# Mutating a minibinder against a DUF465 protein

The target is a DUF465 domain-containing protein from an Acidobacteriota bacterium, possibly one domain of a longer chain. Its binding site is almost entirely helical and mixes charged, polar and nonpolar side chains.

Target sequence: MSNRVADIQQILSTEDAEFRQWVEEHHACESRLSELASKPQVTIEEEMEEKTLKKRKLHLKDQMAARIRTYESSNSVA

Starting minibinder, 72 residues: MTLEERKRENLRKLGMDSPAATLDLFMKNMDLAIDLNGVEGGRDIVDFFKRAFGDEEVDRMVEIYLRRKAAD

The predicted pose of the binder on its target:
């Protein structure tokens, strides 16, 4: 049970305003992607939006993972 | 202050101001944790919230989360 990433995620979500903004953007991407997935038909614009949202979600994930590693390096947790 | 105590206090501060804010934080943390670590990440978030808010309150939040994900 050494899930340090989840622990640090919680700390940053509550203490780091920039990280919290990234969390909010990630959630918005998830919400819009879920909405698009529930539609029987999507327009070409919506299909392009879906691809863009998936890429942005991946970028946010990478950013947050990097910030978590930076926190871990700076704030060794015993 | 231990890491666990720090995490609990932060959650309580955010949740003590508003039940809606607590639910919002839970939903956002669930989405991220599952994206980062899969089901195990989601379970870690649930466990953490249960230690701060109790089983019954968090079970309700889990129900809402799953319902919204299923409704898409």
């Amino acid at each position: 049970m050494s899930n340090r990433v989840a622990d640090i995620q919680q700390i940053l979500s509550t203490e780091d305003a920039e990280f919290r903004q990234w969390v909010e953007e990630h959630h918005a991407c998830e919400s819009r992607l879920s909405e698009l997935a529930s539609k029987p038909q999507v327009t070409i614009e919506e299909e392009m939006e879906e691809k863009t949202l998936k890429k942005r979600k991946l970028h946010l994930k990478d950013q947050m993972a990097a910030r978590i590693r930076t926190y871990e390096s700076s704030n060794s947790v015993a | 202050m231990t890491l666990e105590e720090r995490k609990r206090e932060n959650l309580r501060k955010l949740g003590m101001d508003s039940p809606a804010a607590t639910l919002d934080l839970f939903m956002k943390n669930m989405d991220l944790a599952i994206d980062l670590n899969g089901v195990e990440g989601g379970r870690d978030i649930v466990d953490f919230f249960k230690r701060a808010f109790g089983d019954e309150e968090v079970d309700r939040m889990v129900e809402i989360y799953l319902r919204r994900k299923a409704a898409d």

All structures here are computed models, and the outcomes drawn from them are predictions, not measurements. Mutations are always in the binder. Each variant is compared with the working design, the best so far, and its mutations carry forward only if it is superior.

1. What do N10R and N29A do together? They are predicted to destabilize the complex. Binder Asn10 originally hydrogen-bonds to target Thr14 and Glu15, and binder Asn29 to target Gln9, Gln10 and Ser13. The variant cannot be placed reliably, so the loss of these bonds is only a likely explanation.

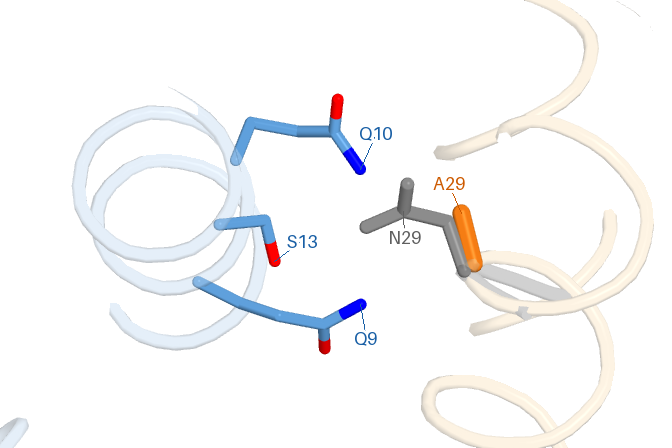
N29A overlaid on the earlier pose, with the old side chain gray, the new one orange, and target Gln9, Gln10 and Ser13 blue. Throughout, dashed lines are the polar contacts of just the one model drawn; only those that persist from model to model count as bonds in the text.

2. How do N37R and D72L fare? This variant is superior by the score and becomes the working design. Both original residues only graze the target, whereas Arg37 rests against target Val5 and Leu72 against target Ser38. Either new contact could account for the gain.

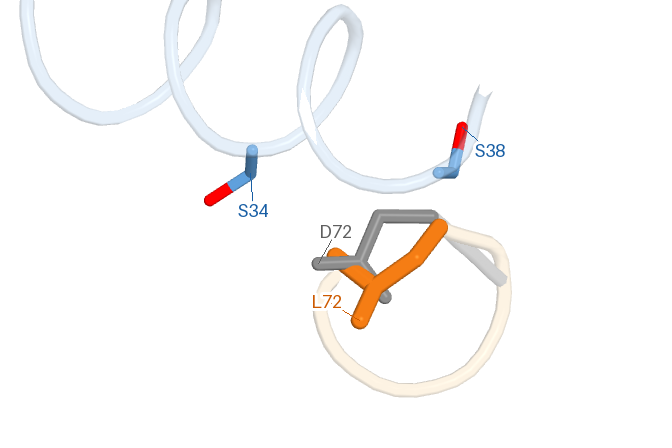
D72L beside target Ser34 and Ser38.

3. What follows from D44L with F48H? The pair is inferior by the score. In the working design, Asp44 hydrogen-bonds to target Asn3 and Phe48 lies against target Gln10. Disturbing either may be costly, but the variant's model is too uncertain to tell.

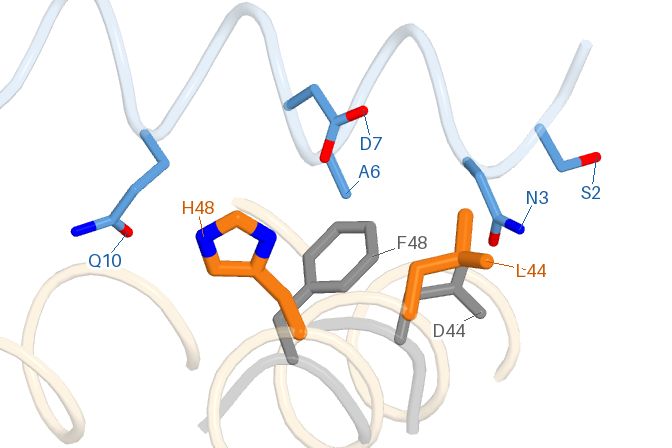
F48H and D44L with target Ser2, Asn3, Ala6, Asp7 and Gln10.

4. How does the complex respond to N29L and L36S? Strong destabilization is predicted, with no dependable binding arrangement. Leucine cannot reproduce binder Asn29's side-chain hydrogen bonds to target Gln9, Gln10 and Ser13, and serine may be too short to replace binder Leu36 against target Lys61.

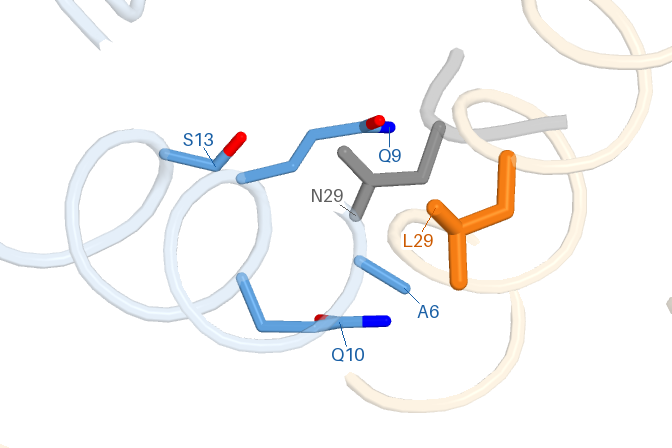
N29L overlaid on the earlier pose, near target Ala6, Gln9, Gln10 and Ser13.

5. What about K7F and L36M? They are predicted to stabilize the complex greatly, and both enter the working design. Binder position 7 trades a salt bridge with target Asp7 for packing against target Gln10 and Thr14. Binder Met36 keeps leucine's contact with target Lys61 and also reaches Ala65. Broader packing plausibly helps, though neither mutation can be credited alone.

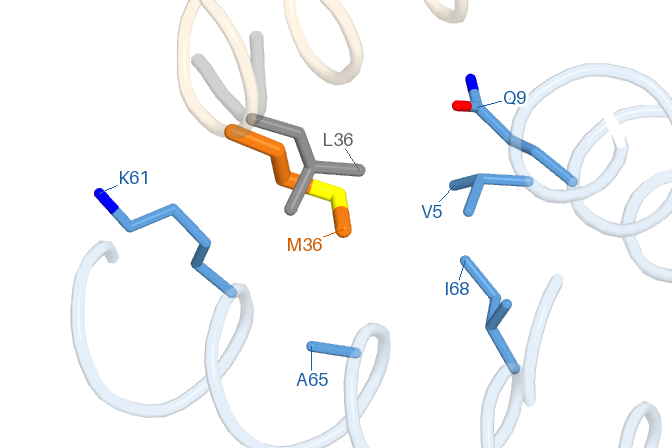
L36M among target Val5, Gln9, Lys61, Ala65 and Ile68.

6. What is the effect of K28M and D44L? The score is essentially unchanged, so neither is kept. Binder Met28 loses lysine's salt bridge to target Glu24 but still lies against Glu24 and His27, while binder Leu44 still touches target Asn3. This tolerance of D44L hints that F48H is the costlier mutation in variant 3.

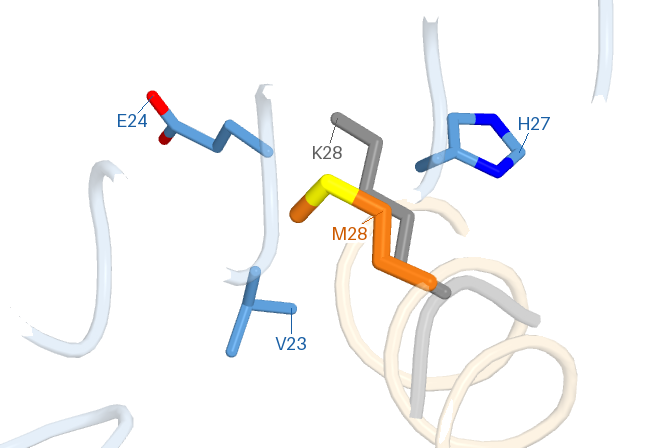
K28M with target Val23, Glu24 and His27.

7. Where do I45L and L72D leave the design? They leave it about level, and are set aside. Binder position 45 keeps its contact with target Gln10 while losing Ala6, and binder Asp72 settles against target Ser34, which leucine only brushes. These small exchanges may offset each other.

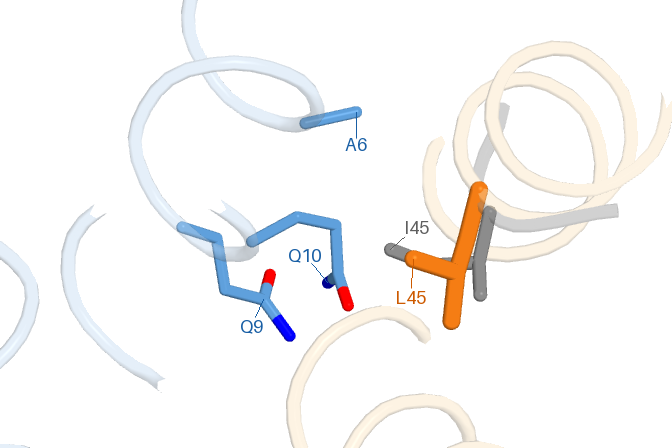
I45L near target Ala6, Gln9 and Gln10.

8. How do N10H and L32S compare with the working design? They are far inferior by the score. Binder His10 retains a hydrogen bond to target Glu15 but loses the one to Thr14. Binder Ser32 hydrogen-bonds to target Gln9 and still touches His26 and Met64, yet probably buries much less nonpolar surface there than leucine.

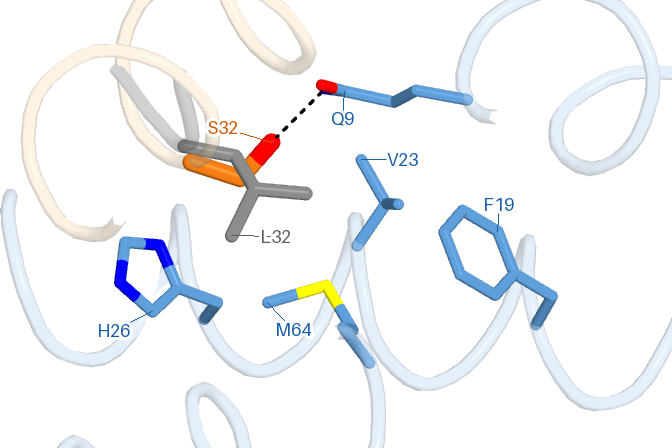
L32S among target Gln9, Phe19, Val23, His26 and Met64.

9. What happens with R6E and L32Y? The prediction is a much less stable complex. Binder Arg6 forms a salt bridge with target Glu15 and a hydrogen bond with Tyr71; glutamate loses both and probably repels Glu15. Binder Tyr32 keeps leucine's neighbors and adds target Lys61 and a hydrogen bond to Ala65's backbone, but its own effect cannot be separated out.

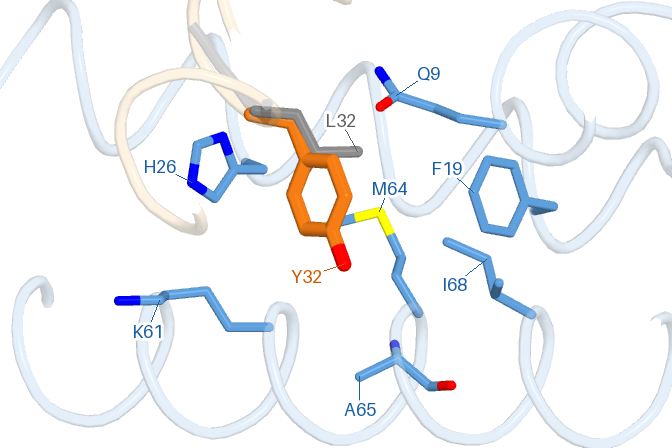
L32Y among target Gln9, His26, Lys61, Met64 and Ala65.

10. What comes of A33E with R51P? They are predicted to destabilize the complex severely, and no trustworthy pose emerges. Proline cannot keep binder Arg51's salt bridge to target Asp7 and may distort the third helix. Glutamate may also fit poorly where binder Ala33 just meets target Gln9.

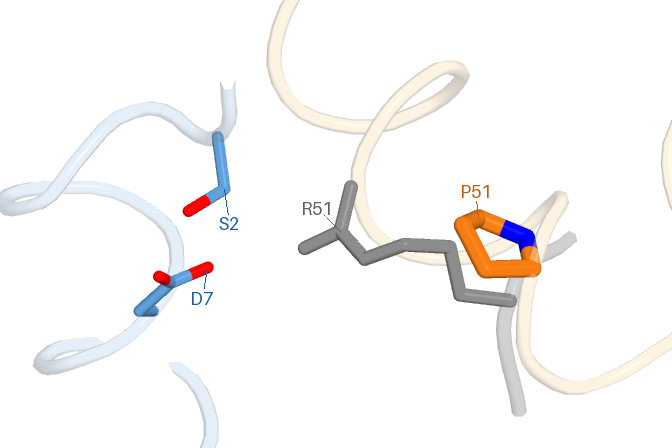
R51P overlaid on the earlier pose, near target Ser2 and Asp7.

11. How do D31G and L72Q perform? Superior by the score, they join the working design. Binder Gln72 hydrogen-bonds to target Ser34, which leucine hardly reaches, while binder Gly31 gives up aspartate's hydrogen bond to target His27. This exchange of bonds does not clearly explain the gain.

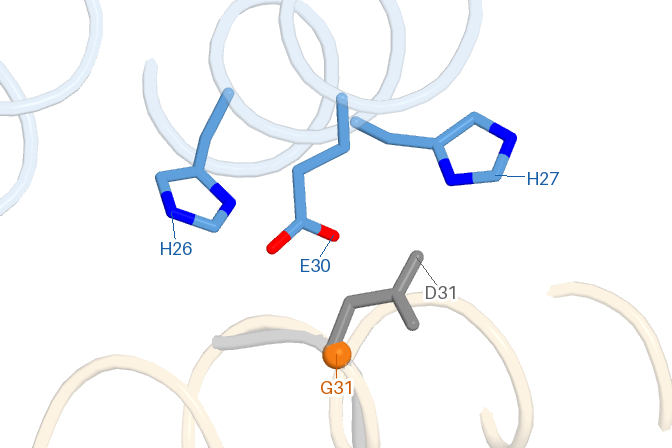
D31G beside target His26, His27 and Glu30.

12. What do L3R and M16Q bring? They bring a large predicted destabilization. In the working design, Leu3 rests on target Asp7 and Ile11, and loop residue Met16 on target Arg20. More polar replacements may spoil this packing, although their placement is uncertain.

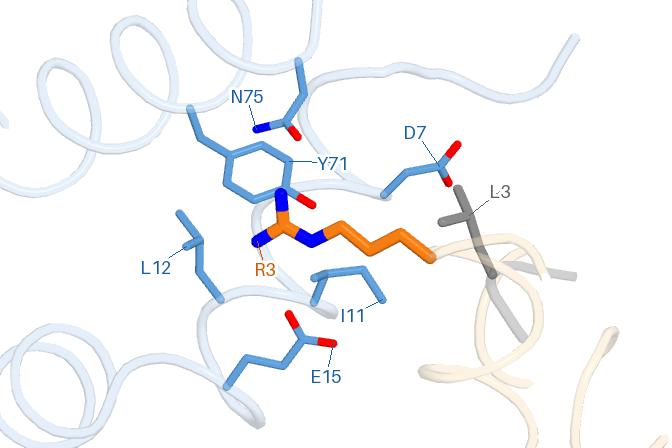
L3R overlaid on the earlier pose, near target Asp7, Ile11, Glu15 and Tyr71.

13. How does a variant with R37S and D44Q rank? It roughly ties with the working design, which stays. Binder position 37 shifts its contact from target Val5 to Met1. Binder Gln44 stays against target Asn3, adds a hydrogen bond to it and touches Met1, with no evident net benefit.

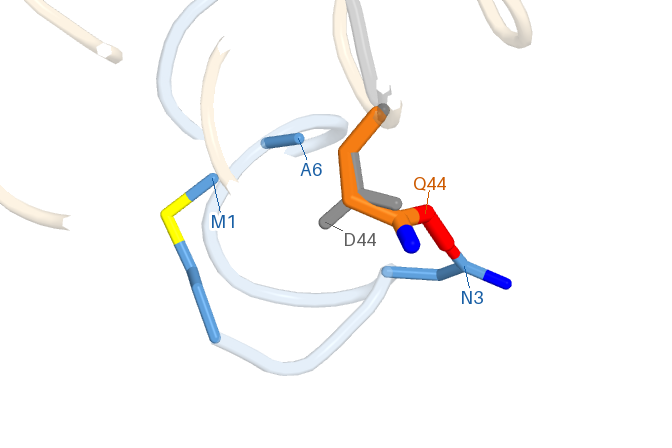
D44Q with target Met1, Asn3 and Ala6.

14. What if L32Q is paired with D44K? The result is markedly inferior by the score, and its binding geometry is unresolved. Binder Leu32 normally nestles against target Gln9, His26 and Met64, where a polar amide may be unwelcome. Lysine near target Asn3 could also contribute, though binder position 44 appears tolerant in variants 6 and 13.

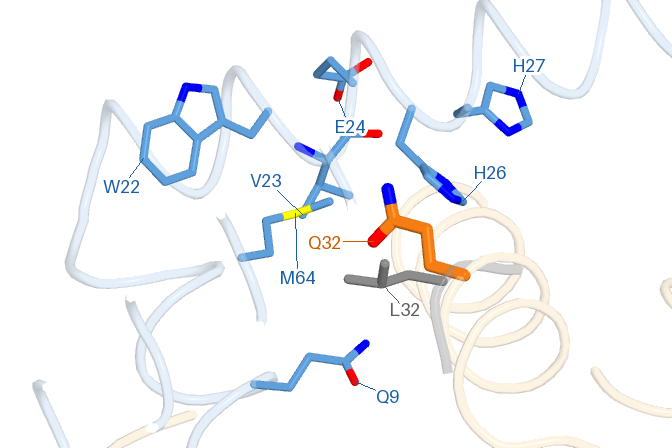
L32Q overlaid on the earlier pose, near target Gln9, Val23, His26 and Met64.

15. What results from R6Q and Q72S? The pair is predicted to destabilize the complex. Binder Gln6 still touches target Ile11 and hydrogen-bonds to Glu15, but lacks arginine's salt bridge and its bond to Tyr71. The shorter binder Ser72 loses the hydrogen bond to target Ser34. Both losses may matter.

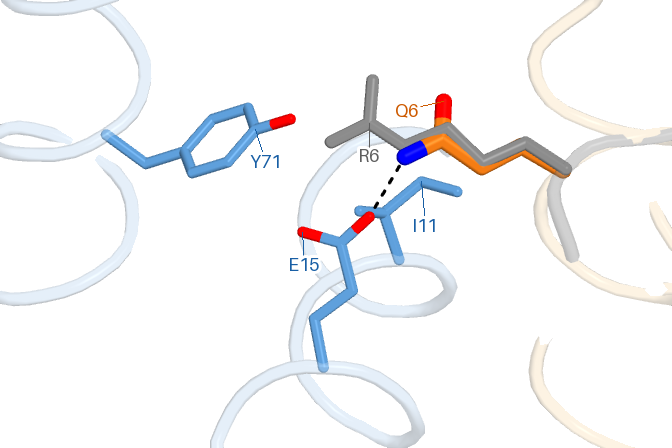
R6Q with target Ile11, Glu15 and Tyr71.

16. How do L25K and F49L affect the design? They make it far inferior by the score. Binder Leu25 only skims target Ser13 and Thr14, as binder Phe49 does target Gln10, and the variant gives no reliable pose. Interface contacts explain little here; the binder's own core may be disturbed.

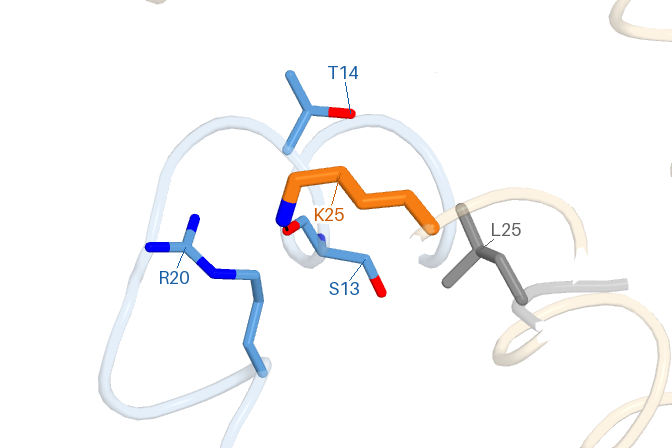
L25K near target Ser13, Thr14 and Arg20.

17. What about M36Q with F48L? Predicted stability falls sharply. Binder Met36 ordinarily lies against target Lys61 and Ala65, and binder Phe48 against target Asp7 and Gln10. Added polarity at one site and a missing ring at the other could weaken packing, but the new contacts cannot be assigned.

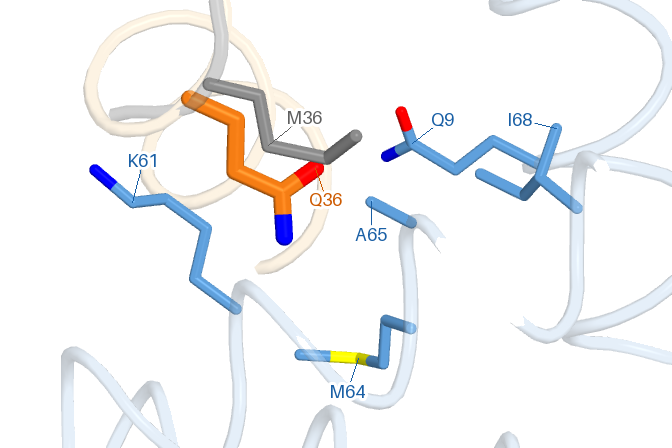
M36Q overlaid on the earlier pose, near target Lys61, Met64, Ala65 and Ile68.

18. What do K28F and D35F do? They are predicted to destabilize the complex substantially. Both rings find packing partners, Phe28 at target Val23 and His27, and Phe35 at target His26, Lys57 and Lys61. However, binder Lys28's salt bridge to target Glu24 disappears, as do binder Asp35's hydrogen bond to target His26 and salt bridge to Lys61. Since variant 6 tolerates losing the Glu24 bridge, Asp35 seems the greater loss.

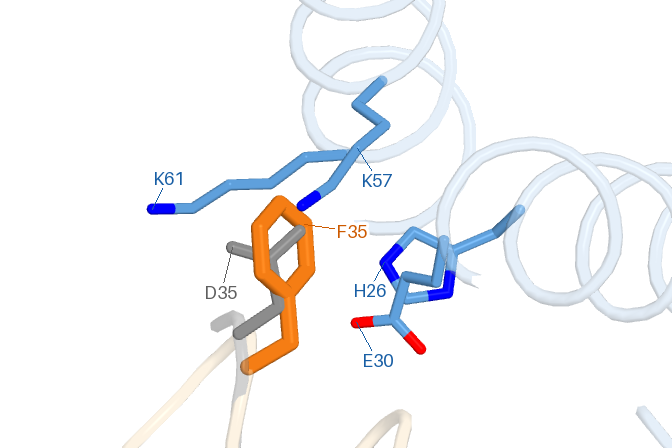
D35F among target His26, Glu30, Lys57 and Lys61.

The best design overall is variant 11, far superior to the start by the score and confidently modeled at its interface. It carries K7F, D31G, L36M, N37R and D72Q.

Final sequence: MTLEERFRENLRKLGMDSPAATLDLFMKNMGLAIDMRGVEGGRDIVDFFKRAFGDEEVDRMVEIYLRRKAAQ

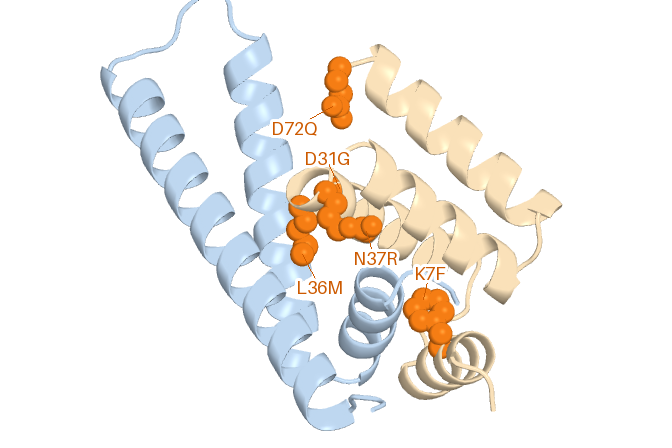
The final complex, with the target pale blue, the binder pale orange, and side chains that differ from the start as orange spheres.

The predictions favor a binder that combines nonpolar packing with matched polar partners, although paired mutations make each position's role an inference. On the binder's first helix, they favor hydrophobic Leu3 against target Ile11, aromatic Phe7 over target Gln10 and Thr14, and positive Arg6 and polar Asn10 facing target Glu15.

On the second helix, they favor the amide of Asn29 at target Gln10, aliphatic Leu32 against target His26 and Met64, acidic Asp35 at target His26 and Lys61, and flexible, nonpolar Met36 reaching target Ala65. On the third, aromatic Phe48 and positive Arg51 meet target Gln10 and Asp7.

Binder positions 37, 44 and 45 appear to allow some variation. The predictions disfavor negative charge beside target Glu15, polar replacements at binder positions 3, 25, 32 and 36, hydrophobic replacements for binder Asn29 or Asp35, and proline at position 51 of the third helix.